# Editing a minibinder against phosphatidylglycerophosphatase C

Let's begin with the surface our binder covers. On phosphatidylglycerophosphatase C from Burkholderiales, it is a largely helical patch rich in leucine, alanine, isoleucine and phenylalanine, with arginines, a lysine and loop aspartates supplying charge. Against it we place a minibinder of 70 residues, built from three helices and their connecting loops.

Here is the target: MTDRVIVAFDFDGTITTSDSFRAFMLDAAGATRFALAALRCLPWLIGIAPGWSQRGPTKARFLLAALGAVRREKLEAAAQRFAQTRLLDLLRPEMLVRIREHQALGHEVVLVSASPSVYLRQWAPTVGIETVLASELEWRDGVYTGHLAGRNCWGPEKVARLRAWWGEKAPATLYAYGDSRGDREMAQLANYAWIRGEAPLPPLLPTGGFGATA

And here is the starting binder: GLSPEELERLAQRAVRLVRRLMAGGSTSFFDDEDLQELAGDLPFDVAALSDAEKAAVVKRGYQLEQERLQ

A model of the two together, with the target as the first chain:
């Protein structure tokens, strides 16, 4: 494992053309419940700019407003349907090719996303991605509480989640693919980093590029 | 309380935010532009609204959105 190459992919904006949580909520709740939930979340939306509210917990409240205290198996069924249907419409084909290129070189691809794991874990295996480091919903006795379990997987938390996941088996080479400010810390950690709109995709070197003299 | 004009103005902004969220295209769910549209340049402090005022805005927003969705 001295040659471990890990490839960390952001999801929204990186692999997808637009936000997947919006698409999921429209699919699962429908237009009317989506619209009413957004209006009910108005107090928390007002609070984001002055710092009284945070985007991650507000998304969790939005899900509660739209779907209620839903049972886990019901939400997972909705997530599976979304992952098999509407989510596919969001995927960027060139990024799927890049994922496959990394996998063909024996690199370990992981998702690192602020989106809820519930639908990411339905989709990721269909493209050979085993590990999803994402925002987790809180459940009590099988029922959604309206809160995140732990932190929103964004910014520095993406790095923390990667480090916790690989433990003592840190990669010899890390690639990071991102789209936004929430990917900057992960990109700074990586040997090869890409942020959409800033540079062409990095070349894929047979040895992972870093320490290519091996 | 909010005047009728202030209530209507904030409710219309809330409905526009909903429209932008539903239309998609953004790679972020609550992007900064949408939040600025909701809260910016109002002549009253939206954050200081009472629970009753917030409920009135939501109720008016519901009415406007129901009309739009039909």
């Amino acid at each position: 494992m001295t040659d471990r190459v890990i490839v960390a992919f952001d999801f929204d904006g990186t692999i997808t053309t637009s936000d997947s949580f919006r698409a999921f909520m429209l699919d699962a709740a429908g237009a009317t419940r989506f619209a009413l939930a957004a209006l009910r979340c108005l107090p928390w939306l007002i609070g984001i700019a002055p710092g009284w509210s945070q985007r991650g917990p507000t998304k969790a409240r939005f899900l509660l407003a739209a779907l209620g205290a839903v049972r886990r198996e019901k939400l997972e069924a909705a997530a599976q349907r979304f992952a098999q249907t509407r989510l596919l419409d969001l995927l960027r084909p060139e990024m799927l090719v890049r994922i496959r290129e990394h996998q063909a070189l024996g690199h370990e691809v992981v998702l690192v996303s602020a989106s809820p794991s519930v639908y990411l874990r339905q989709w990721a295996p269909t493209v050979g991605i085993e590990t999803v480091l994402a925002s987790e919903l809180e459940w009590r006795d099988g029922v959604y509480t309206g809160h995140l379990a732990g932190r929103n997987c964004w910014g520095p938390e993406k790095v923390a989640r990667l480090r916790a996941w690989w433990g003592e088996k840190a990669p010899a080479t890390l690639y990071a693919y991102g789209d936004s400010r929430g990917d900057r810390e992960m990109a700074q950690l990586a040997n090869y980093a890409w942020i959409r709109g800033e540079a062409p995709l990095p070349p894929l070197l047979p040895t992972g590029g870093f320490g290519a003299t091996a | 309380g909010l005047s009728p004009e202030e209530l209507e103005r904030l409710a219309q902004r809330a409905v526009r935010l909903v429209r932008r969220l539903m239309a998609g295209g953004s790679t972020s769910f609550f992007d900064d532009e949408d939040l600025q549209e909701l809260a910016g340049d109002l002549p009253f402090d939206v954050a200081a609204l009472s629970d009753a005022e917030k409920a009135a805005v939501v109720k008016r927003g519901y009415q406007l959105e129901q009309e739009r969705l039909q």

Every structure and every effect on binding you will meet comes from computation, with no experiment behind it. Each variant is made from the best design so far, which we call the current lead, and is compared with it.

## T27K + V46A

T27K + V46A versus the starting design: the predicted advantage in binding goes to the starting design. Both edits fall in binder loops. Thr27 hydrogen-bonds to the target's Asp179, and lysine makes that a salt bridge, but also brings its positive charge near the target's Arg92. At binder position 46, alanine still touches the target's Ile46, with less side chain to offer. Either repulsion or thinner packing could be the cost, and we keep neither edit.

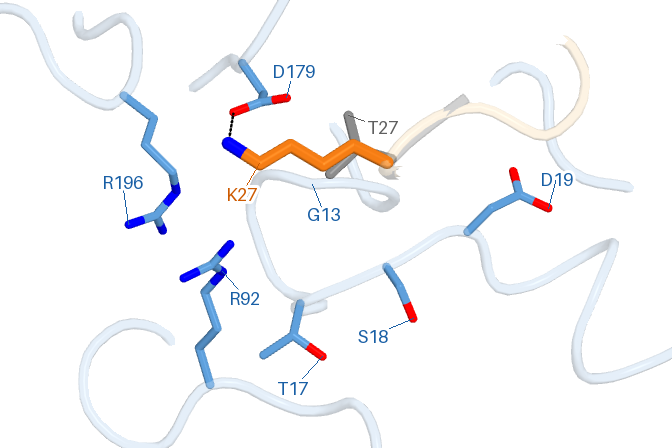
Here is T27K near target residues Gly13, Arg92 and Asp179, with the old side chain in gray, the new one in orange and the target's residues in blue. Dashes in these pictures mark polar contacts in a single prediction; the discussion ignores those that don't recur across predictions.

## Y62H

Given Y62H, we expect the variant to fall short of the current lead in binding. Tyr62, on the binder's third helix, lies against the target's Leu36 and Leu39, whereas histidine reaches only Leu36. The smaller, more polar ring probably covers these leucines less well, so tyrosine stays.

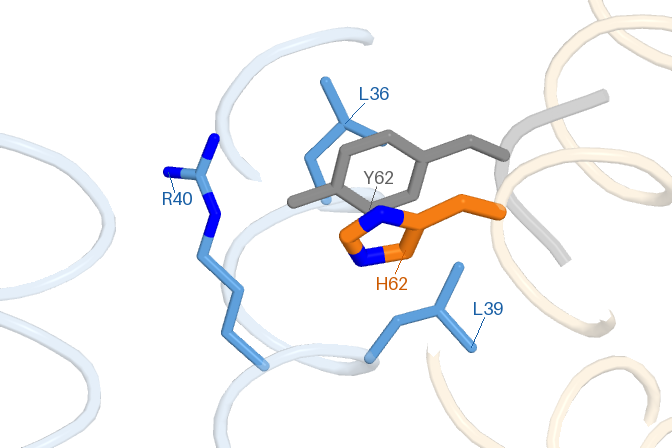
Y62H appears beside the target's Leu36, Leu39 and Arg40.

## S28D + V46S

If the binder takes on S28D + V46S, its complex is predicted to form less readily. Binder loop residue 28 only grazes the target's Asp19, as serine or as aspartate. Ser46, meanwhile, gives up valine's contact with the target's Ile46, and packing is lost elsewhere against target residues Leu42, Leu45 and Lys59. A small polar group in place of a hydrophobic one is a plausible cause, although we cannot separate the edits. Both are dropped.

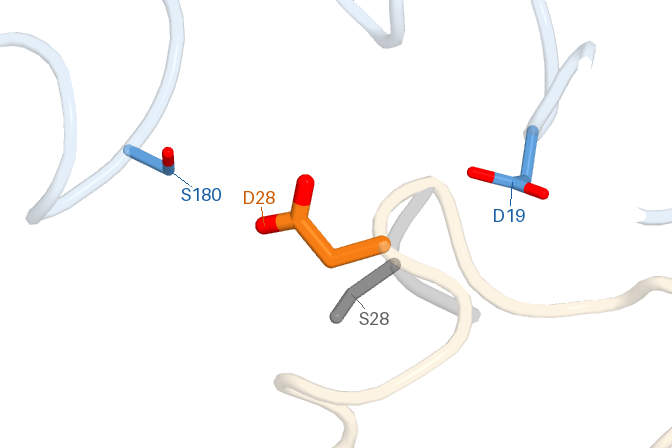
S28D is shown with the target's Asp19 and Ser180.

## F29W

For F29W, the computed call on binding is unfavorable. The binder's loop residue Phe29 nestles among the target's Phe21, Arg22, Phe34, Lys59 and Phe62. Tryptophan keeps most of that company, exchanging Phe34 for Leu45, but its binder neighbor Phe30 stops resting against the target's Arg55, Thr58 and Lys59. The larger ring may unsettle the loop more than new contacts elsewhere can repay. We stay with phenylalanine.

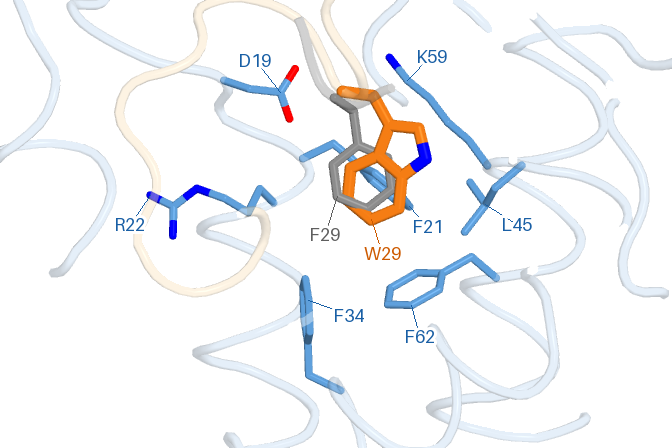
F29W sits among target residues including Phe21, Phe34, Leu45 and Phe62.

## P4D + L21Q + G61A

The set P4D + L21Q + G61A outperforms the current lead in predicted binding. On the binder's first helix, Leu21 touches the target's Phe34. Glutamine preserves that contact, leans on the target's Arg22 and makes a backbone hydrogen bond to it. Nearby bonds rearrange too: the binder's Ser26 gains one to that arginine as Met22 loses its own, and Phe29 gains one to the target's Arg55.

Binder residue 4 has no lasting target contact in either form, and residue 61 merely brushes the target's Leu39. Glutamine may suit this border between oily and charged surface, but the credit belongs to the whole set. All three edits carry forward.

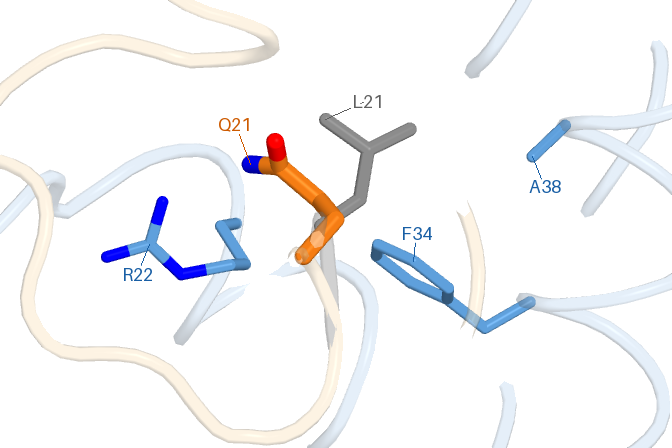
L21Q is drawn with the target's Arg22, Phe34 and Ala38.

## Q66M

Q66M against the current lead: advantage to the variant in modelled binding. Gln66, on the binder's third helix, has no stable partner on the target, while methionine settles against the target's Leu36. Along the same binder helix, Ala61 and Glu65 gain contacts with the target's Leu39 and Ala35, respectively. A flexible nonpolar side chain seems to extend the hydrophobic interface, and we keep it.

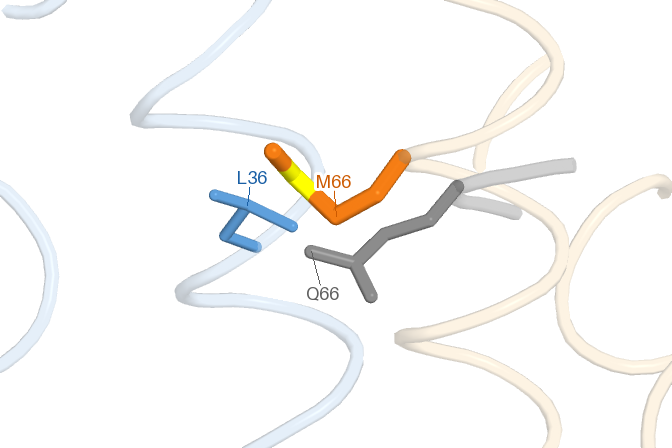
Here we see Q66M and the target's Leu36.

## A14K + L38M

With A14K + L38M, the variant is expected to fall far short of the current lead in binding. Beforehand, Ala14 on the binder's first helix skims the target's Leu39 and Leu42, and Leu38 on the second helix rests on that same Leu42. Afterward, the binder cannot be placed reliably, so we have no new contacts to read. A long, charged lysine may be hard to accommodate beside those leucines, though methionine could contribute. Neither is retained.

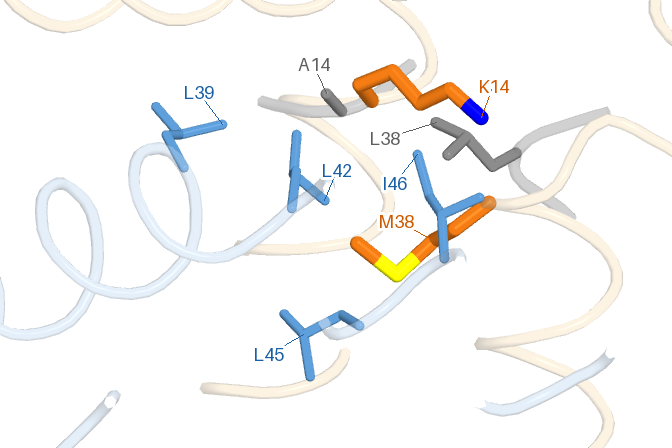
L38M and A14K are shown with the target's Leu39, Leu42, Leu45 and Ile46.

## A14V + T27W + Y62R

Make the edits A14V + T27W + Y62R, and the complex is predicted to form less readily. The binder's Val14 makes firmer contact with the target's Leu42. However, Trp27 loses threonine's backbone-to-backbone hydrogen bond with the target's Asp19 and only skims the surface. Binder residue 62 shifts from the target's Leu36 to Leu39 and puts a positive charge near its Arg40. With gains and losses so mixed, we cannot blame one edit, and the current lead stands.

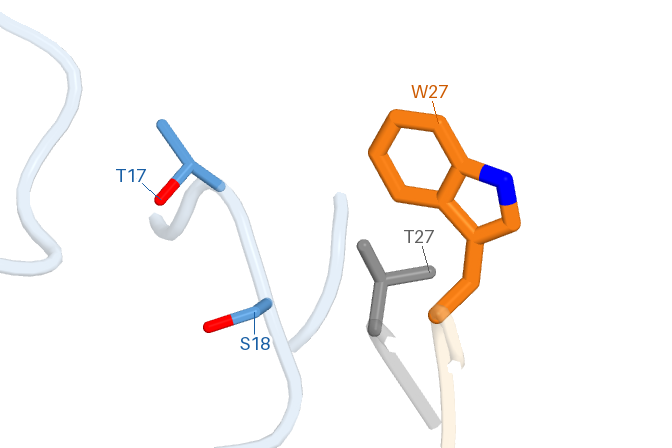
T27W appears next to the target's Thr17 and Ser18.

## S26G + S28H + F30Y

The verdict on S26G + S28H + F30Y is strongly unfavorable for predicted binding. All three edits lie in one binder loop. In the current lead, Ser26 makes a backbone hydrogen bond to the target's Arg22, Ser28 lightly touches the target, and Phe30 lies against the target's Ala38 and Leu45. The variant yields no trustworthy bound arrangement. Added flexibility from glycine or a hydroxyl on the ring could matter, but that is conjecture. We discard the set.

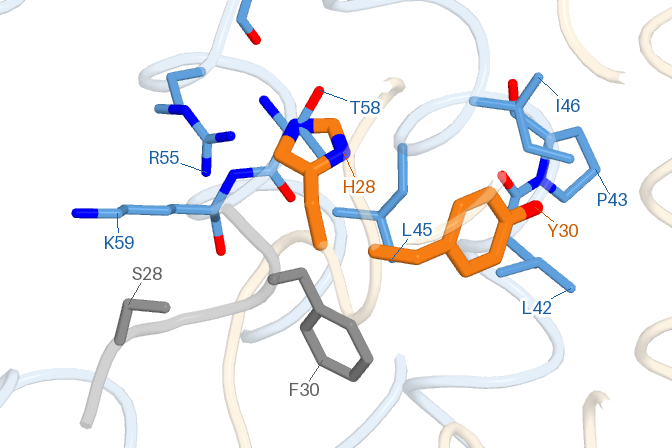
F30Y and S28H are shown with the variant laid onto the earlier design's pose, near target residues including Leu45, Arg55 and Lys59.

## Y62R

On its own, Y62R outperforms the current lead in computed binding. At this stage the binder's Tyr62 contacts only the target's Leu36. Arginine lies along both Leu36 and Leu39 and hydrogen-bonds to the backbone of Leu36. Its long hydrocarbon stem and polar tip apparently outweigh the nearby like charge of the target's Arg40. Notice that we saw this edit in a losing combination, which shows how companions can hide a useful change. Arg62 carries forward.

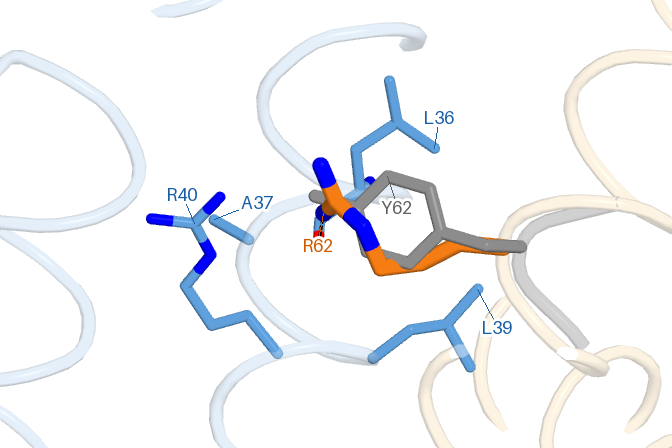
Y62R is drawn with the target's Leu36, Ala37, Leu39 and Arg40.

## V46A

V46A alone versus the current lead: a large predicted advantage in binding to the current lead. The binder's Val46 rests on the target's Ile46, and this time alanine fails to hold that contact. Farther away, the binder's Arg62 loses its hydrogen bond, and Val15 and Ala61 come off the target's Leu39. This suggests that the loop valine helps seat the helices as well, and it stays.

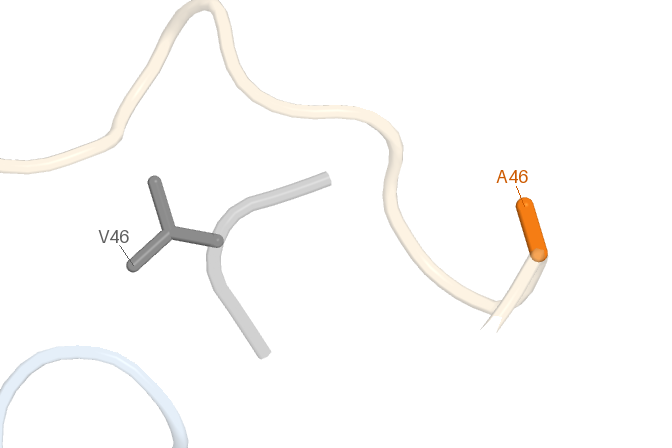
V46A is shown with the old binder laid onto the new pose, and no target residue is near enough to draw.

## M22H

Given M22H, expect binding far below that of the current lead. Met22, on the binder's first helix, fits among the target's Leu26, Ala31, Phe34 and Ala35. With histidine, no dependable placement of the binder emerges. We can only infer that a rigid, polar ring is a poor substitute for a pliable chain in such nonpolar surroundings. We keep methionine.

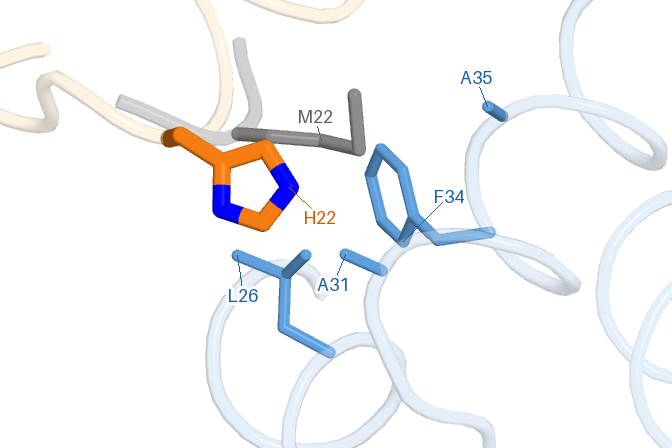
M22H appears with the target's Leu26, Ala31, Phe34 and Ala35.

## V15L

If the binder undergoes V15L, the modelled complex forms much less readily. Val15, on its first helix, touches the target's Leu39, but leucine, although longer, finds no consistent contact. On the binder's third helix, Arg62 loses its hydrogen bond and Glu65 leaves the target's Ala35 and Leu36. Perhaps the different shape shifts how the helices sit. Valine remains.

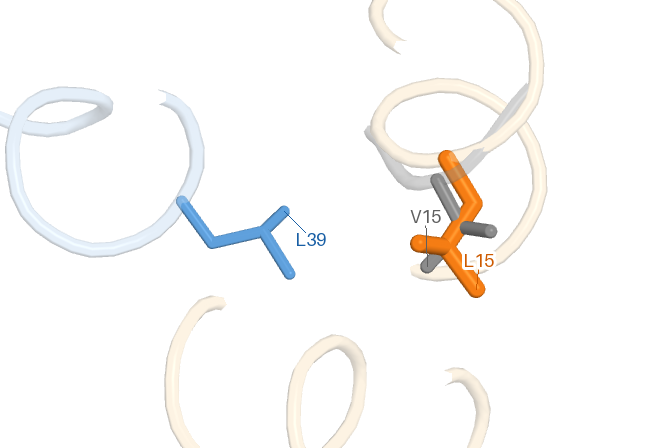
Here is V15L with the target's Leu39.

## F29Y + K54R

Assessed for binding, F29Y + K54R receives a strongly unfavorable prediction. In the current lead, the binder's Phe29 lies against target residues including Phe21 and Phe62, while Lys54, on the binder's third helix, meets the target's Pro43. The variant's position is too uncertain to give contacts. Burying a hydroxyl among aromatic rings could be costly, and a tight fit would agree with the tryptophan result, but the arginine may also matter. Both edits are set aside.

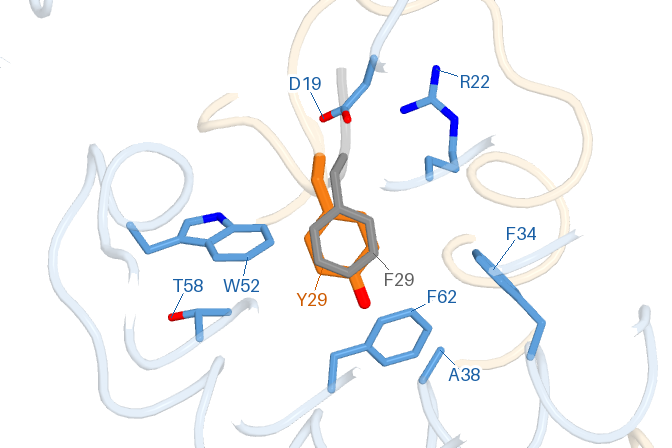
F29Y is shown among target residues including Asp19, Arg22, Phe34 and Phe62.

## F30Y

F30Y by itself underperforms the current lead in predicted binding, and by a wide margin. The binder's Phe30 presses on the target's Ala38 and Leu45 and makes a backbone hydrogen bond to its Arg55. Tyrosine keeps the Leu45 and Arg55 interactions, but trades packing on Ala38 for a hydrogen bond to its backbone. That hardly explains so large a loss, though the bond may not repay stripping water from the hydroxyl. Phenylalanine stays.

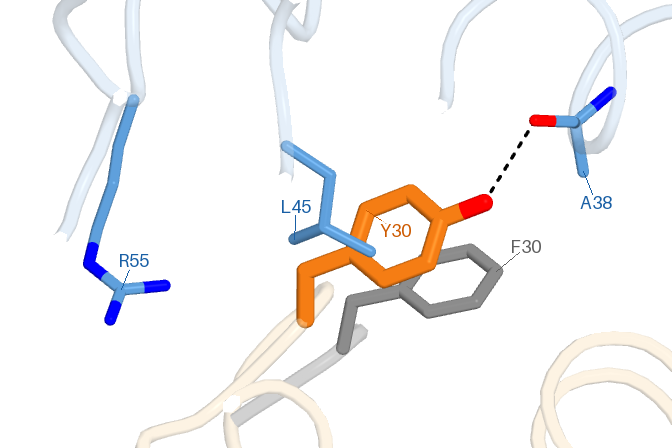
F30Y is drawn beside the target's Ala38, Leu45 and Arg55.

## V46F

V46F against the current lead: the computed advantage in binding lies heavily with the current lead. Phenylalanine still touches the target's Ile46. The binder's Leu38 and Ala47 even gain contacts, with the target's Ile46 and Trp52, while its Ala14 loses the target's Leu42. The contacts leave the size of this drop unexplained. Since alanine also fares poorly, the position seems to suit valine's size and shape, and we retain it.

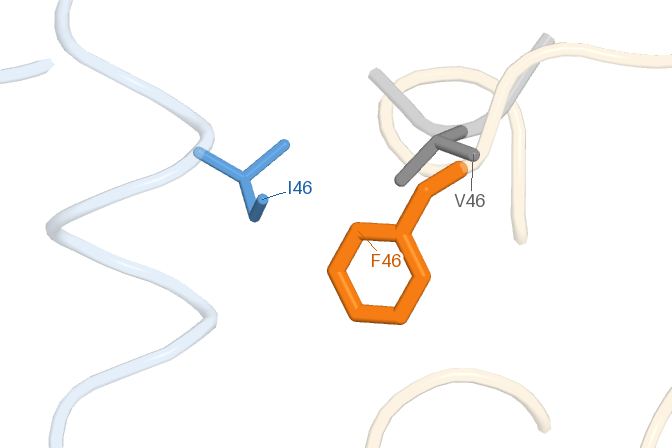
V46F appears with the target's Ile46.

## T27K + D41N

Given T27K + D41N, the variant is expected to surpass the current lead in binding. The binder's Lys27 gives up threonine's backbone bond to the target's Asp19 and only brushes that residue and the target's Ser18, Arg22 and Asp179. Neither the salt bridge nor the nearby like charge seen with the earlier lysine appears. Binder loop residue 41 makes no sustained contact before or after. Elsewhere, the binder's Ser28 and Leu38 gain packing on the target's Asp19 and Leu42, respectively. The benefit may therefore be indirect, and we cannot assign it to either edit. Both are kept.

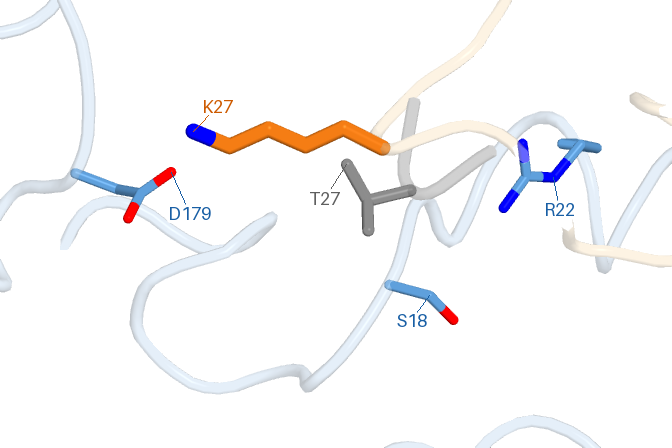
T27K is shown with the target's Ser18, Arg22 and Asp179.

## P4D + L21Q + T27K + D41N + G61A + Y62R + Q66M

These edits together give our best design, with a confidently modelled interface and far better predicted binding than the start.

Its sequence is: GLSDEELERLAQRAVRLVRRQMAGGSKSFFDDEDLQELAGNLPFDVAALSDAEKAAVVKRARQLEMERLQ

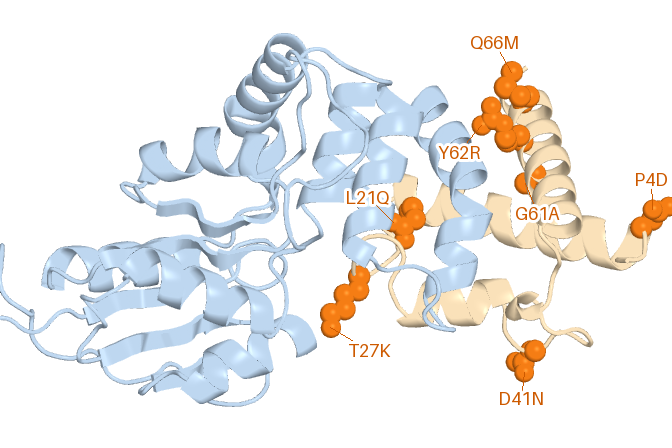
The whole final complex has the target in pale blue and the binder in pale orange, with side chains that differ from the start as orange spheres.

So what does this target want? The predictions favor closely fitted nonpolar side chains over its hydrophobic helices. On the binder's first helix, that means Ala14, Val15, the unedited Val18 and a flexible Met22. In the binder's loops, it means phenylalanine at 29 and 30 and valine at 46. On the third helix, they favor long side chains, Arg62 and Met66, that reach the target's Leu36.

Polar groups have their place at the charged border. There the binder's Gln21 and Ser26 hydrogen-bond to the target's Arg22, and its Asp32 pairs with the target's Arg55 and Arg181, although none of these is tested alone.

As for what to avoid, the predictions argue against a larger ring at binder position 29, a hydroxyl at 30, histidine at 22 or 62, leucine at 15, and either shrinking or enlarging 46. At these positions they favor preserving the fit, even when an alternative offers more bulk or an extra hydrogen bond.